Scientist: The target is the protein component of ribonuclease P from Clostridia: MKNTVPLKKNSEFLRLYKKGKFFAGKNIVLYVMKNDLGINRLGITVGKKFGKSVKRNRMKRLIRENYRLYEEFVKKGYDLVFVARNTEQMPDFKDVKKEMKFLMKKLDIFEQEKYEQEKQSCLEDG

The starting design is an 89-residue minibinder: NIPVSPEMAEVLKKLIKFSDKMMKKYDKNAEGYALFRIAKGAGENKDLKQALMTLKDIIDFLEDQGDDKIATLKAKAFYKKIKDYIESN

Modelled complex:
Amino acid sequence: MKNTVPLKKNSEFLRLYKKGKFFAGKNIVLYVMKNDLGINRLGITVGKKFGKSVKRNRMKRLIRENYRLYEEFVKKGYDLVFVARNTEQMPDFKDVKKEMKFLMKKLDIFEQEKYEQEKQSCLEDG
Amino acid sequence: NIPVSPEMAEVLKKLIKFSDKMMKKYDKNAEGYALFRIAKGAGENKDLKQALMTLKDIIDFLEDQGDDKIATLKAKAFYKKIKDYIESN
């Protein structure tokens, strides 16, 4: 990741949970808060009730990999925490991809027009 | 976009009060605080589907804590009332 560093301190996670804007999706809740750093900080939380460590690590990887794909289109200067919800079925890569974009759009941190312009430019070059 | 009856609006007001109490109880527990904050918001927005989904997570959280059987029973009662209302409309 070029413009994002990990969110590390528990106090920073708690601050987002208490004061951040949030939107809860089917599988993921997203919390965001403006920072003064000019870069993003990313936290990913998957609780013990989600499953055993293999499932939790897989969910963390799905979120992190999809964030990498979207990073260019995420507004800069935000702290973000993605929290996995307890669901009976493990979401797949495409489910997480679709939901993460939806959540970022709902919280007004996704540059949809830039994303669409980049997709259109790639097709025209092809 | 399920319309909220006066009776369900009262249930949601009680959910908001319950959530406020639990946010104070779990002030230093990030998972608990976050869940009840979402439930409070769902009650304020009269978002029955969000309230229902979040109450399922709240019940799991409270059972994992194991320290407040009364809160667990209240969360289950809210869940049942809202679920039955959604299924009837």

Where does it sit?

Colleague: Binder helix 2 lies against the target's Tyr17, Lys18 and Phe22, while helix 3 runs past the target's Ala24, Arg85, Glu88 and Lys49. All the structures and outcomes we discuss are computed, not measured.

Scientist: What does Met53Ile do, in helix 3?

Colleague: Predicted binding is unchanged. Methionine and isoleucine both rest against the target's Arg85, so either nonpolar side chain seems adequate. The starting sequence remains our working design.

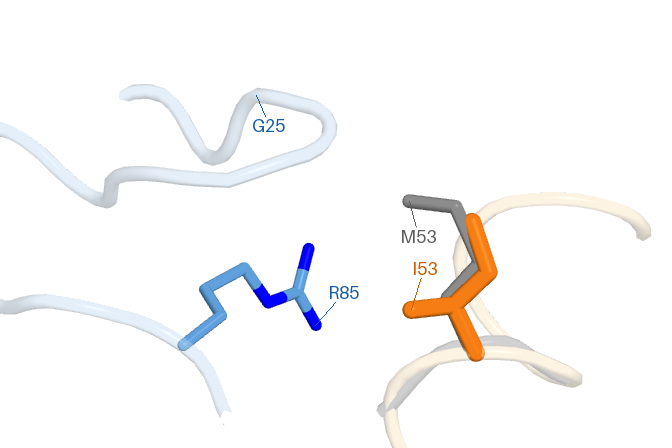
Met53Ile near the target's Gly25 and Arg85, with the old side chain gray, the new one orange and target residues blue. These views use one predicted model apiece and draw its polar contacts as dashes; the discussion ignores those that don't recur across predictions.

Scientist: And Ala30Met together with Gln50Tyr?

Colleague: That design is expected to be a weaker binder, so neither is kept. Ala30 touched the target's Tyr17, and Gln50 hydrogen-bonded to the target's Arg85 and Ala24 backbone. Both replacements are bulkier, but no reliable bound arrangement emerges, and I can't tell which is responsible.

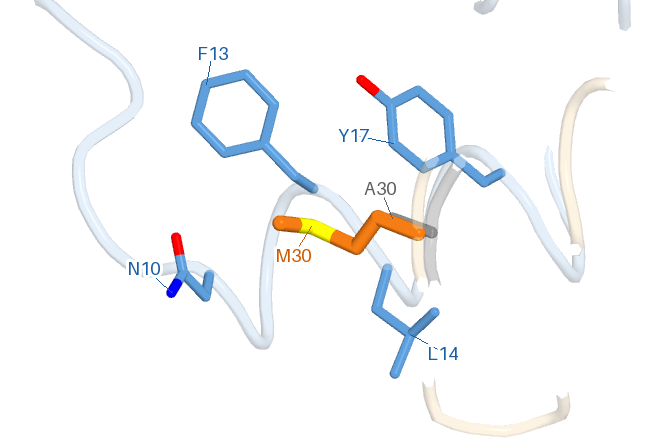
Ala30Met with the target's Asn10, Phe13, Leu14 and Tyr17.

Scientist: What about Tyr33Glu, in helix 2?

Colleague: Predicted binding is sharply reduced. The binder's ring lay against the target's Tyr17 and Lys18, and with glutamate the binder's placement becomes uncertain. A charge that might pair with the lysine apparently cannot replace the ring's fit.

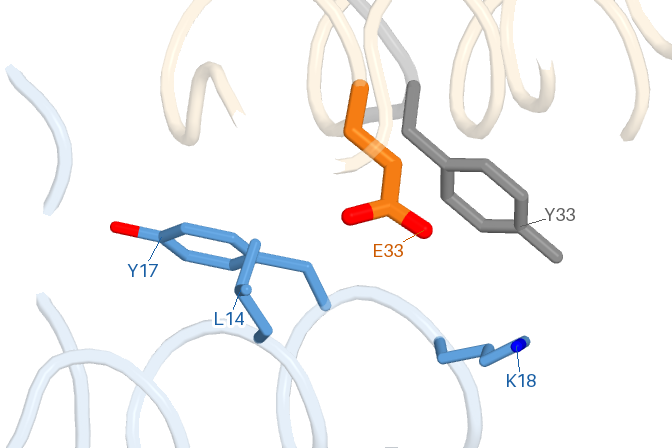
Tyr33Glu with the target's Leu14, Tyr17 and Lys18.

Scientist: One turn along, Arg37His?

Colleague: It is expected to reduce affinity. Arg37 hydrogen-bonds to the target backbone at Tyr17, Lys18 and Gly20, and leans on the target's Phe22. Histidine gives no dependable model; it probably lacks the reach and the several donors needed to engage carbonyls at the end of that target helix.

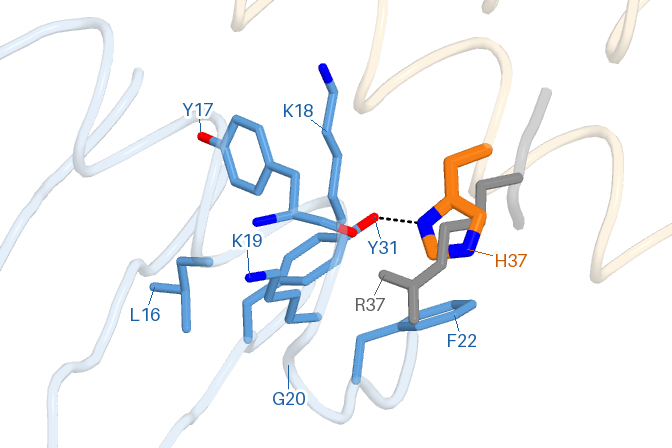
Arg37His with the target's Tyr17, Lys18, Gly20 and Phe22.

Scientist: How does Ala30Pro with Gly41Asn fare?

Colleague: Predicted binding is improved, and this becomes the working design. Alanine touched only the target's Tyr17, whereas proline also reaches Leu14. Asn41 meets the target's Phe22, where glycine had no steady contact. The added surface may outweigh a lost hydrogen bond between the binder's Asp60 backbone and the target's Lys49, though neither substitution can be credited alone.

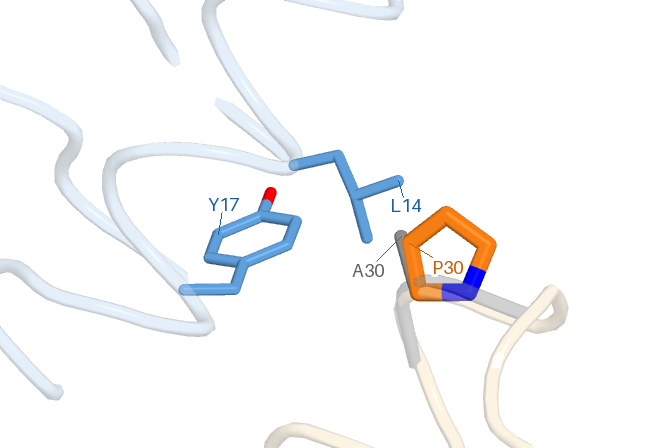
Ala30Pro with the target's Leu14 and Tyr17.

Scientist: Suppose we add Ile38Leu and Asp64Pro.

Colleague: The pair is predicted to be tolerated, without a gain, and isn't carried forward. Leu38 still touches the target's Phe22 but trades Val29 for Ala24, and the binder's Pro30 picks up the target's Asn10. Proline at 64 gives up aspartate's salt bridge to the target's Lys49, so that bridge may be dispensable, unless the other changes compensate.

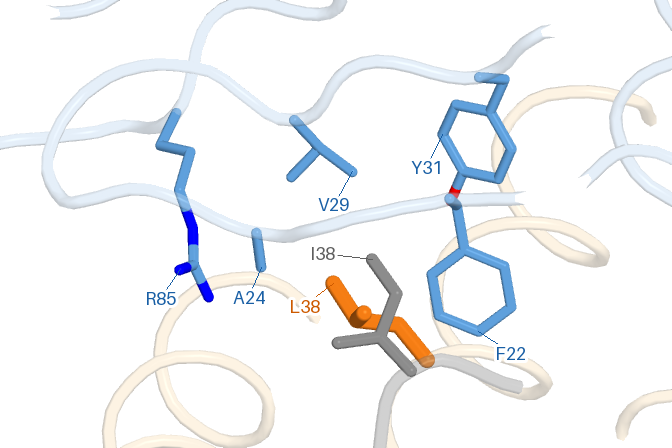
Ile38Leu with the target's Phe22, Ala24, Val29 and Tyr31.

Scientist: What happens with Gln50Thr?

Colleague: A weaker binder is expected. Glutamine hydrogen-bonded to the target's Ala24 backbone and Arg85, while threonine only grazes them. Its hydroxyl probably sits too close to the helix to bridge the two.

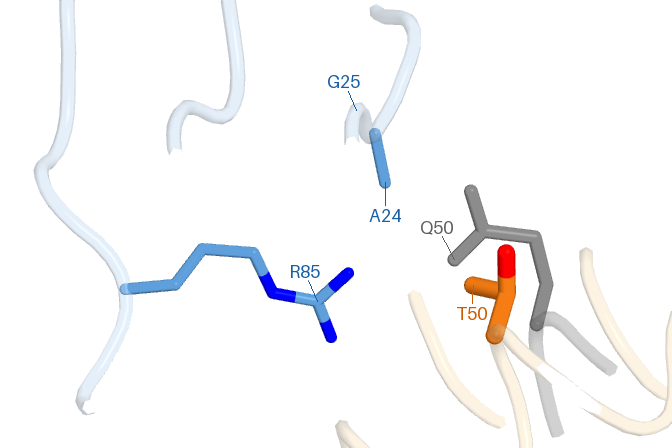
Gln50Thr with the target's Ala24, Gly25 and Arg85.

Scientist: And Asp57Met, further along helix 3?

Colleague: That substitution is predicted to be damaging. Aspartate formed a salt bridge with the target's Arg85; methionine merely lies against it. Nonpolar contact seems a poor exchange for a carboxylate here.

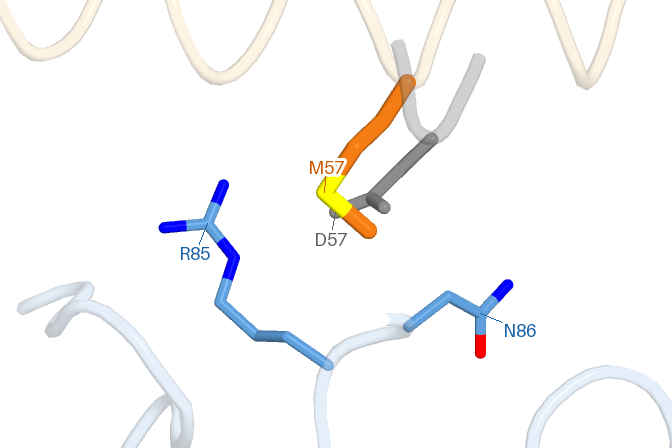
Asp57Met with the target's Arg85 and Asn86.

Scientist: What if Tyr33Trp accompanies Ile38Leu?

Colleague: Predicted binding is greatly reduced. Tyr33 covered the target's Tyr17 and Lys18, and Ile38 its Phe22 and Val29, but now the complex has no trustworthy arrangement. Leucine was tolerated in another pairing, so suspicion falls on the larger tryptophan ring, although it isn't isolated.

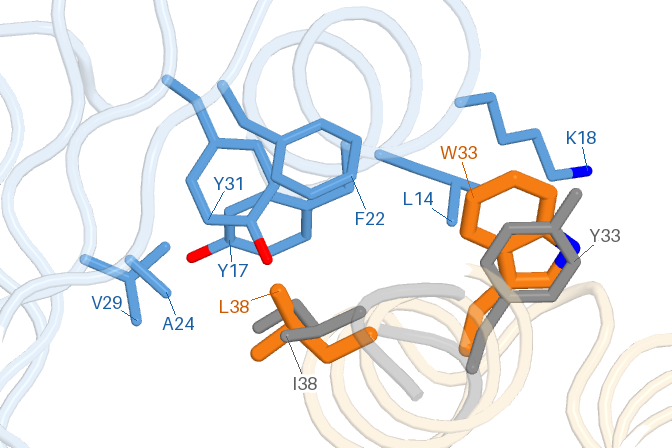
Tyr33Trp and Ile38Leu with the target's Tyr17, Lys18, Phe22 and Val29.

Scientist: How about Ile38Val alone?

Colleague: Predicted binding stays about level, so isoleucine remains. The smaller valine keeps the target's Phe22 and loses Val29. Meanwhile the binder's Ala34 gains contact with the target's Tyr31, and Pro30 with the target's Asn10, perhaps offsetting the loss.

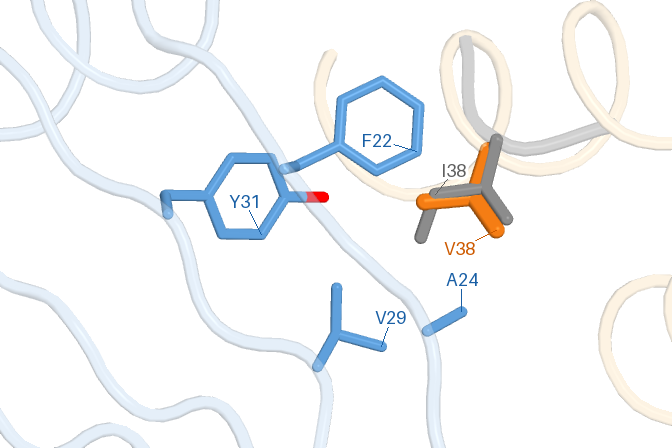
Ile38Val with the target's Phe22, Ala24, Val29 and Tyr31.

Scientist: What does Met53Ile do in the current working design?

Colleague: It is again predicted to be tolerated, with no advantage. Here methionine touches the target's Lys26 and Arg85, and isoleucine only Arg85, suggesting that the lysine contact adds little.

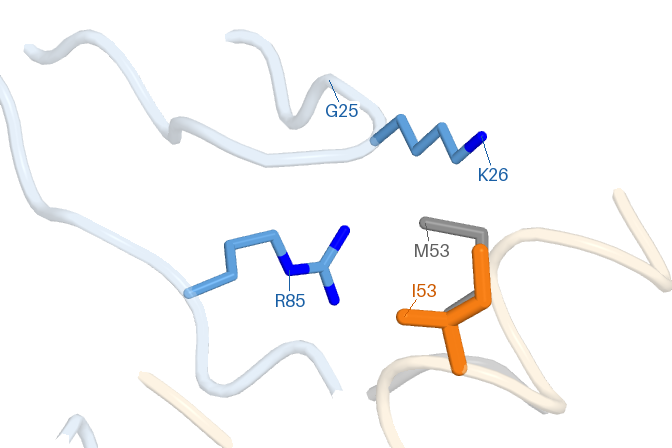
Met53Ile with the target's Gly25, Lys26 and Arg85.

Scientist: And Arg37Thr?

Colleague: This is expected to be a much weaker binder. Arginine bonded to the target backbone at Tyr17 and Gly20 and lay against Phe22. With threonine there is no credible bound structure; like histidine, it is presumably too short to make those bonds.

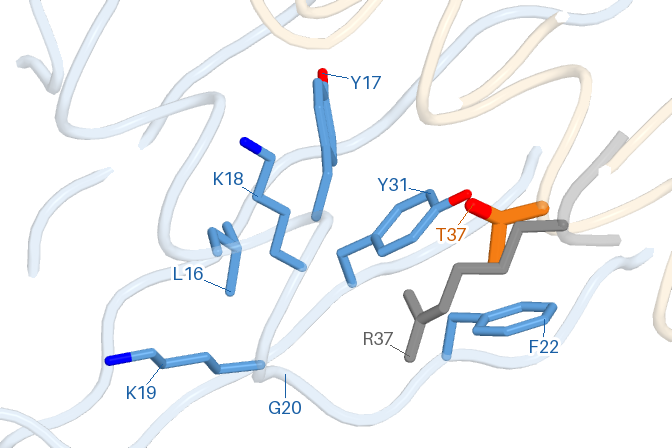
Arg37Thr with the target's Tyr17, Gly20 and Phe22.

Scientist: What comes of Gln50Asn?

Colleague: It is expected to enhance affinity, and joins the working design. The shorter amide keeps both hydrogen bonds, to the target's Ala24 backbone and Arg85. Nearby, the binder's Asp57 exchanges its salt bridge with Arg85 for a hydrogen bond to the target's Asn86, and Met53 leaves the target's Lys26. These contacts don't clearly explain the gain.

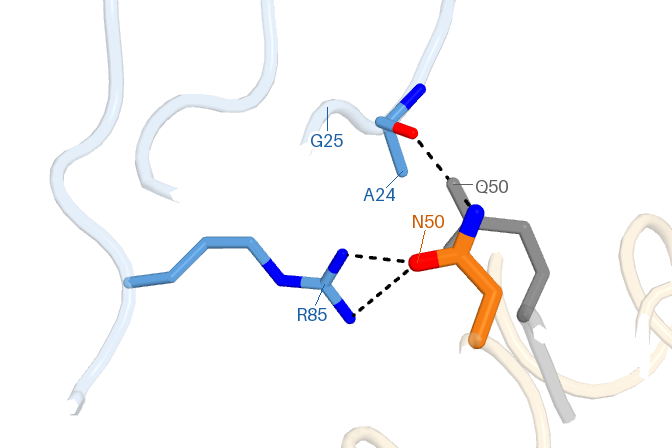
Gln50Asn with the target's Ala24, Gly25 and Arg85.

Scientist: Back in helix 2, Ile38Lys?

Colleague: The prediction is severely damaging. Isoleucine sat on the target's Phe22 and Val29, and lysine leaves the binder without a well-defined position. Burying a charge on this hydrophobic patch is probably costly, which fits the tolerance of valine and leucine.

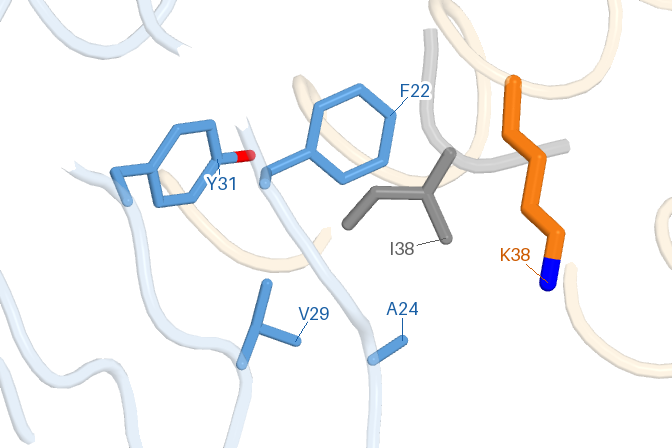
Ile38Lys with the target's Phe22, Ala24, Val29 and Tyr31.

Scientist: What about Asp57Glu?

Colleague: A stronger binder is expected, so the working design takes it. Aspartate was hydrogen-bonding to the target's Asn86, and glutamate restores the salt bridge with the target's Arg85. The extra methylene likely brings the charge within easier reach.

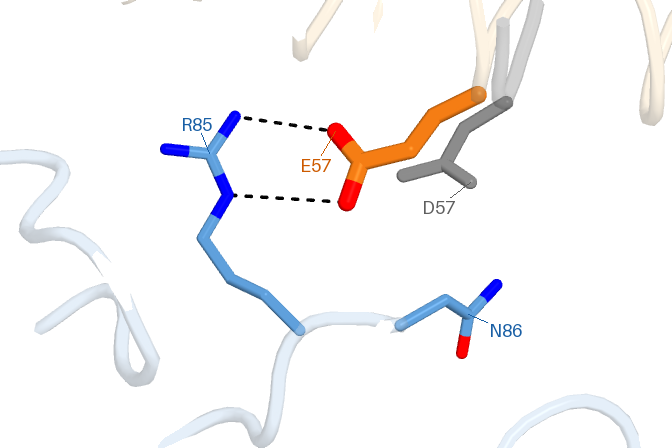
Asp57Glu with the target's Arg85 and Asn86.

Scientist: And Met53Phe?

Colleague: Predicted binding is reduced. Methionine touched the target's Arg85, and the ring also reaches Asn86 and Thr87. The wider contact doesn't account for the result, though a rigid aromatic group may crowd this polar loop.

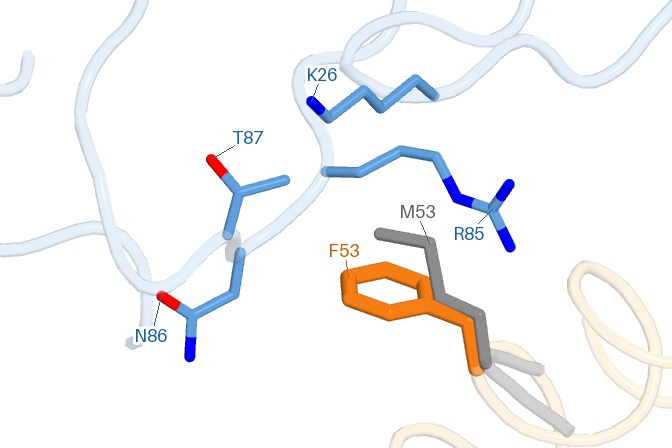
Met53Phe with the target's Lys26, Arg85, Asn86 and Thr87.

Scientist: How does Asn50Arg fare?

Colleague: It is expected to reduce affinity substantially. Arginine keeps the bond to the target's Ala24 backbone and touches its Phe23, but loses asparagine's bond to the target's Arg85. Two positive charges may repel, and arginine cannot accept a hydrogen bond as an amide can.

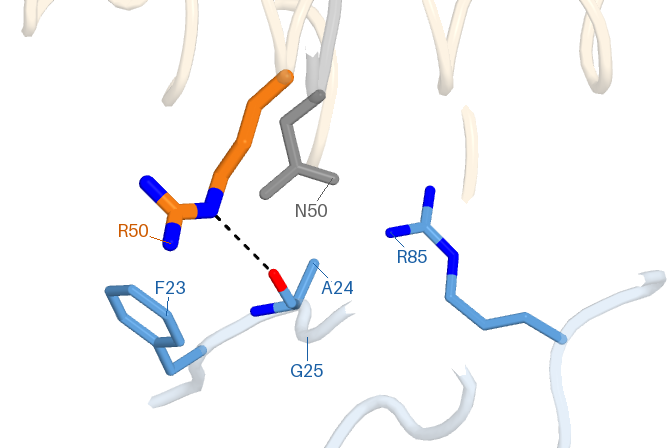
Asn50Arg with the target's Phe23, Ala24, Gly25 and Arg85.

Scientist: What does Ala34Arg do, in helix 2?

Colleague: It is predicted to be advantageous, and enters the working design. Alanine only brushed the target's Tyr17 and Tyr31; arginine lies against both and reaches the target's Val83. The binder's Pro30 and Tyr33 also gain contact with Tyr17, though the binder's Asp60 loses a backbone bond to the target's Lys49. The long side chain probably fills a gap, and its flat guanidinium group suits aromatic neighbors.

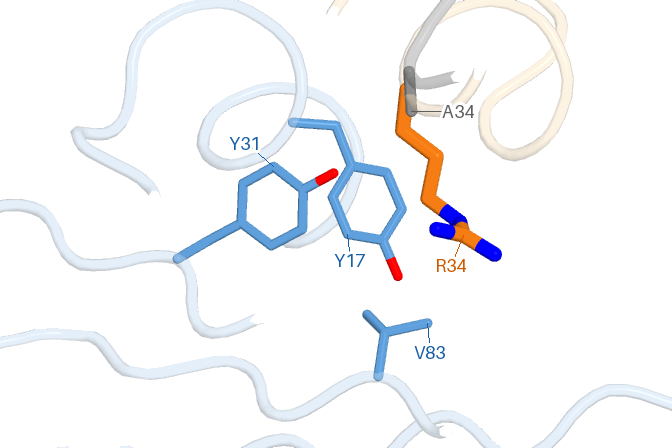
Ala34Arg with the target's Tyr17, Tyr31 and Val83.

Scientist: And Met53Leu?

Colleague: Predicted binding is essentially unchanged, so methionine stays. Leucine rests on the target's Arg85 just as methionine does, consistent with any medium-sized nonpolar side chain sufficing.

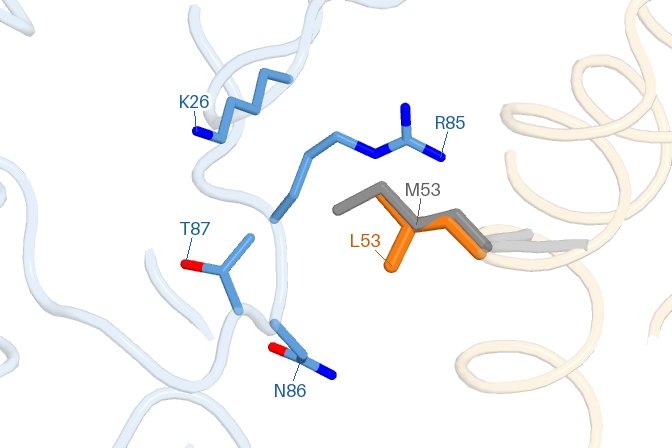
Met53Leu with the target's Lys26, Arg85, Asn86 and Thr87.

Scientist: Which design comes out best overall?

Colleague: The one carrying Ala30Pro, Ala34Arg, Gly41Asn, Gln50Asn and Asp57Glu. It is expected to be a much stronger binder than the start, with a confidently modelled interface: NIPVSPEMAEVLKKLIKFSDKMMKKYDKNPEGYRLFRIAKNAGENKDLKNALMTLKEIIDFLEDQGDDKIATLKAKAFYKKIKDYIESN

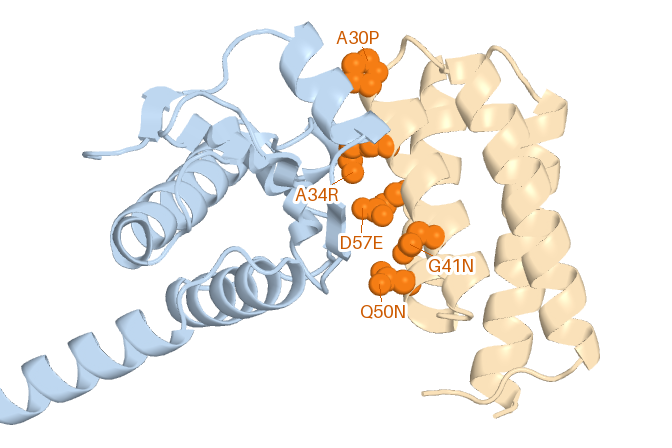
The whole final complex, with the target pale blue, the binder pale orange and side chains that differ from the start as orange spheres.

Scientist: So what does this target want from a binder?

Colleague: On helix 2, the predictions favor covering the target's aromatic surface: Tyr33 against its Tyr17 and Lys18, Arg34 across its tyrosines, and an aliphatic residue at 38 on its Phe22. Arg37 supplies hydrogen bonds to the target backbone. Pro30 and Asn41 are supported only as a pair.

On helix 3, they favor surrounding the target's Arg85 with an amide at 50, preferably asparagine, a medium-sized nonpolar residue at 53, and a carboxylate at 57, preferably glutamate.

They argue against shortening Arg37, putting glutamate at 33 or lysine at 38, using threonine or arginine at 50, placing phenylalanine at 53, or trading the acid at 57 for a nonpolar side chain. Tryptophan at 33 is also suspect.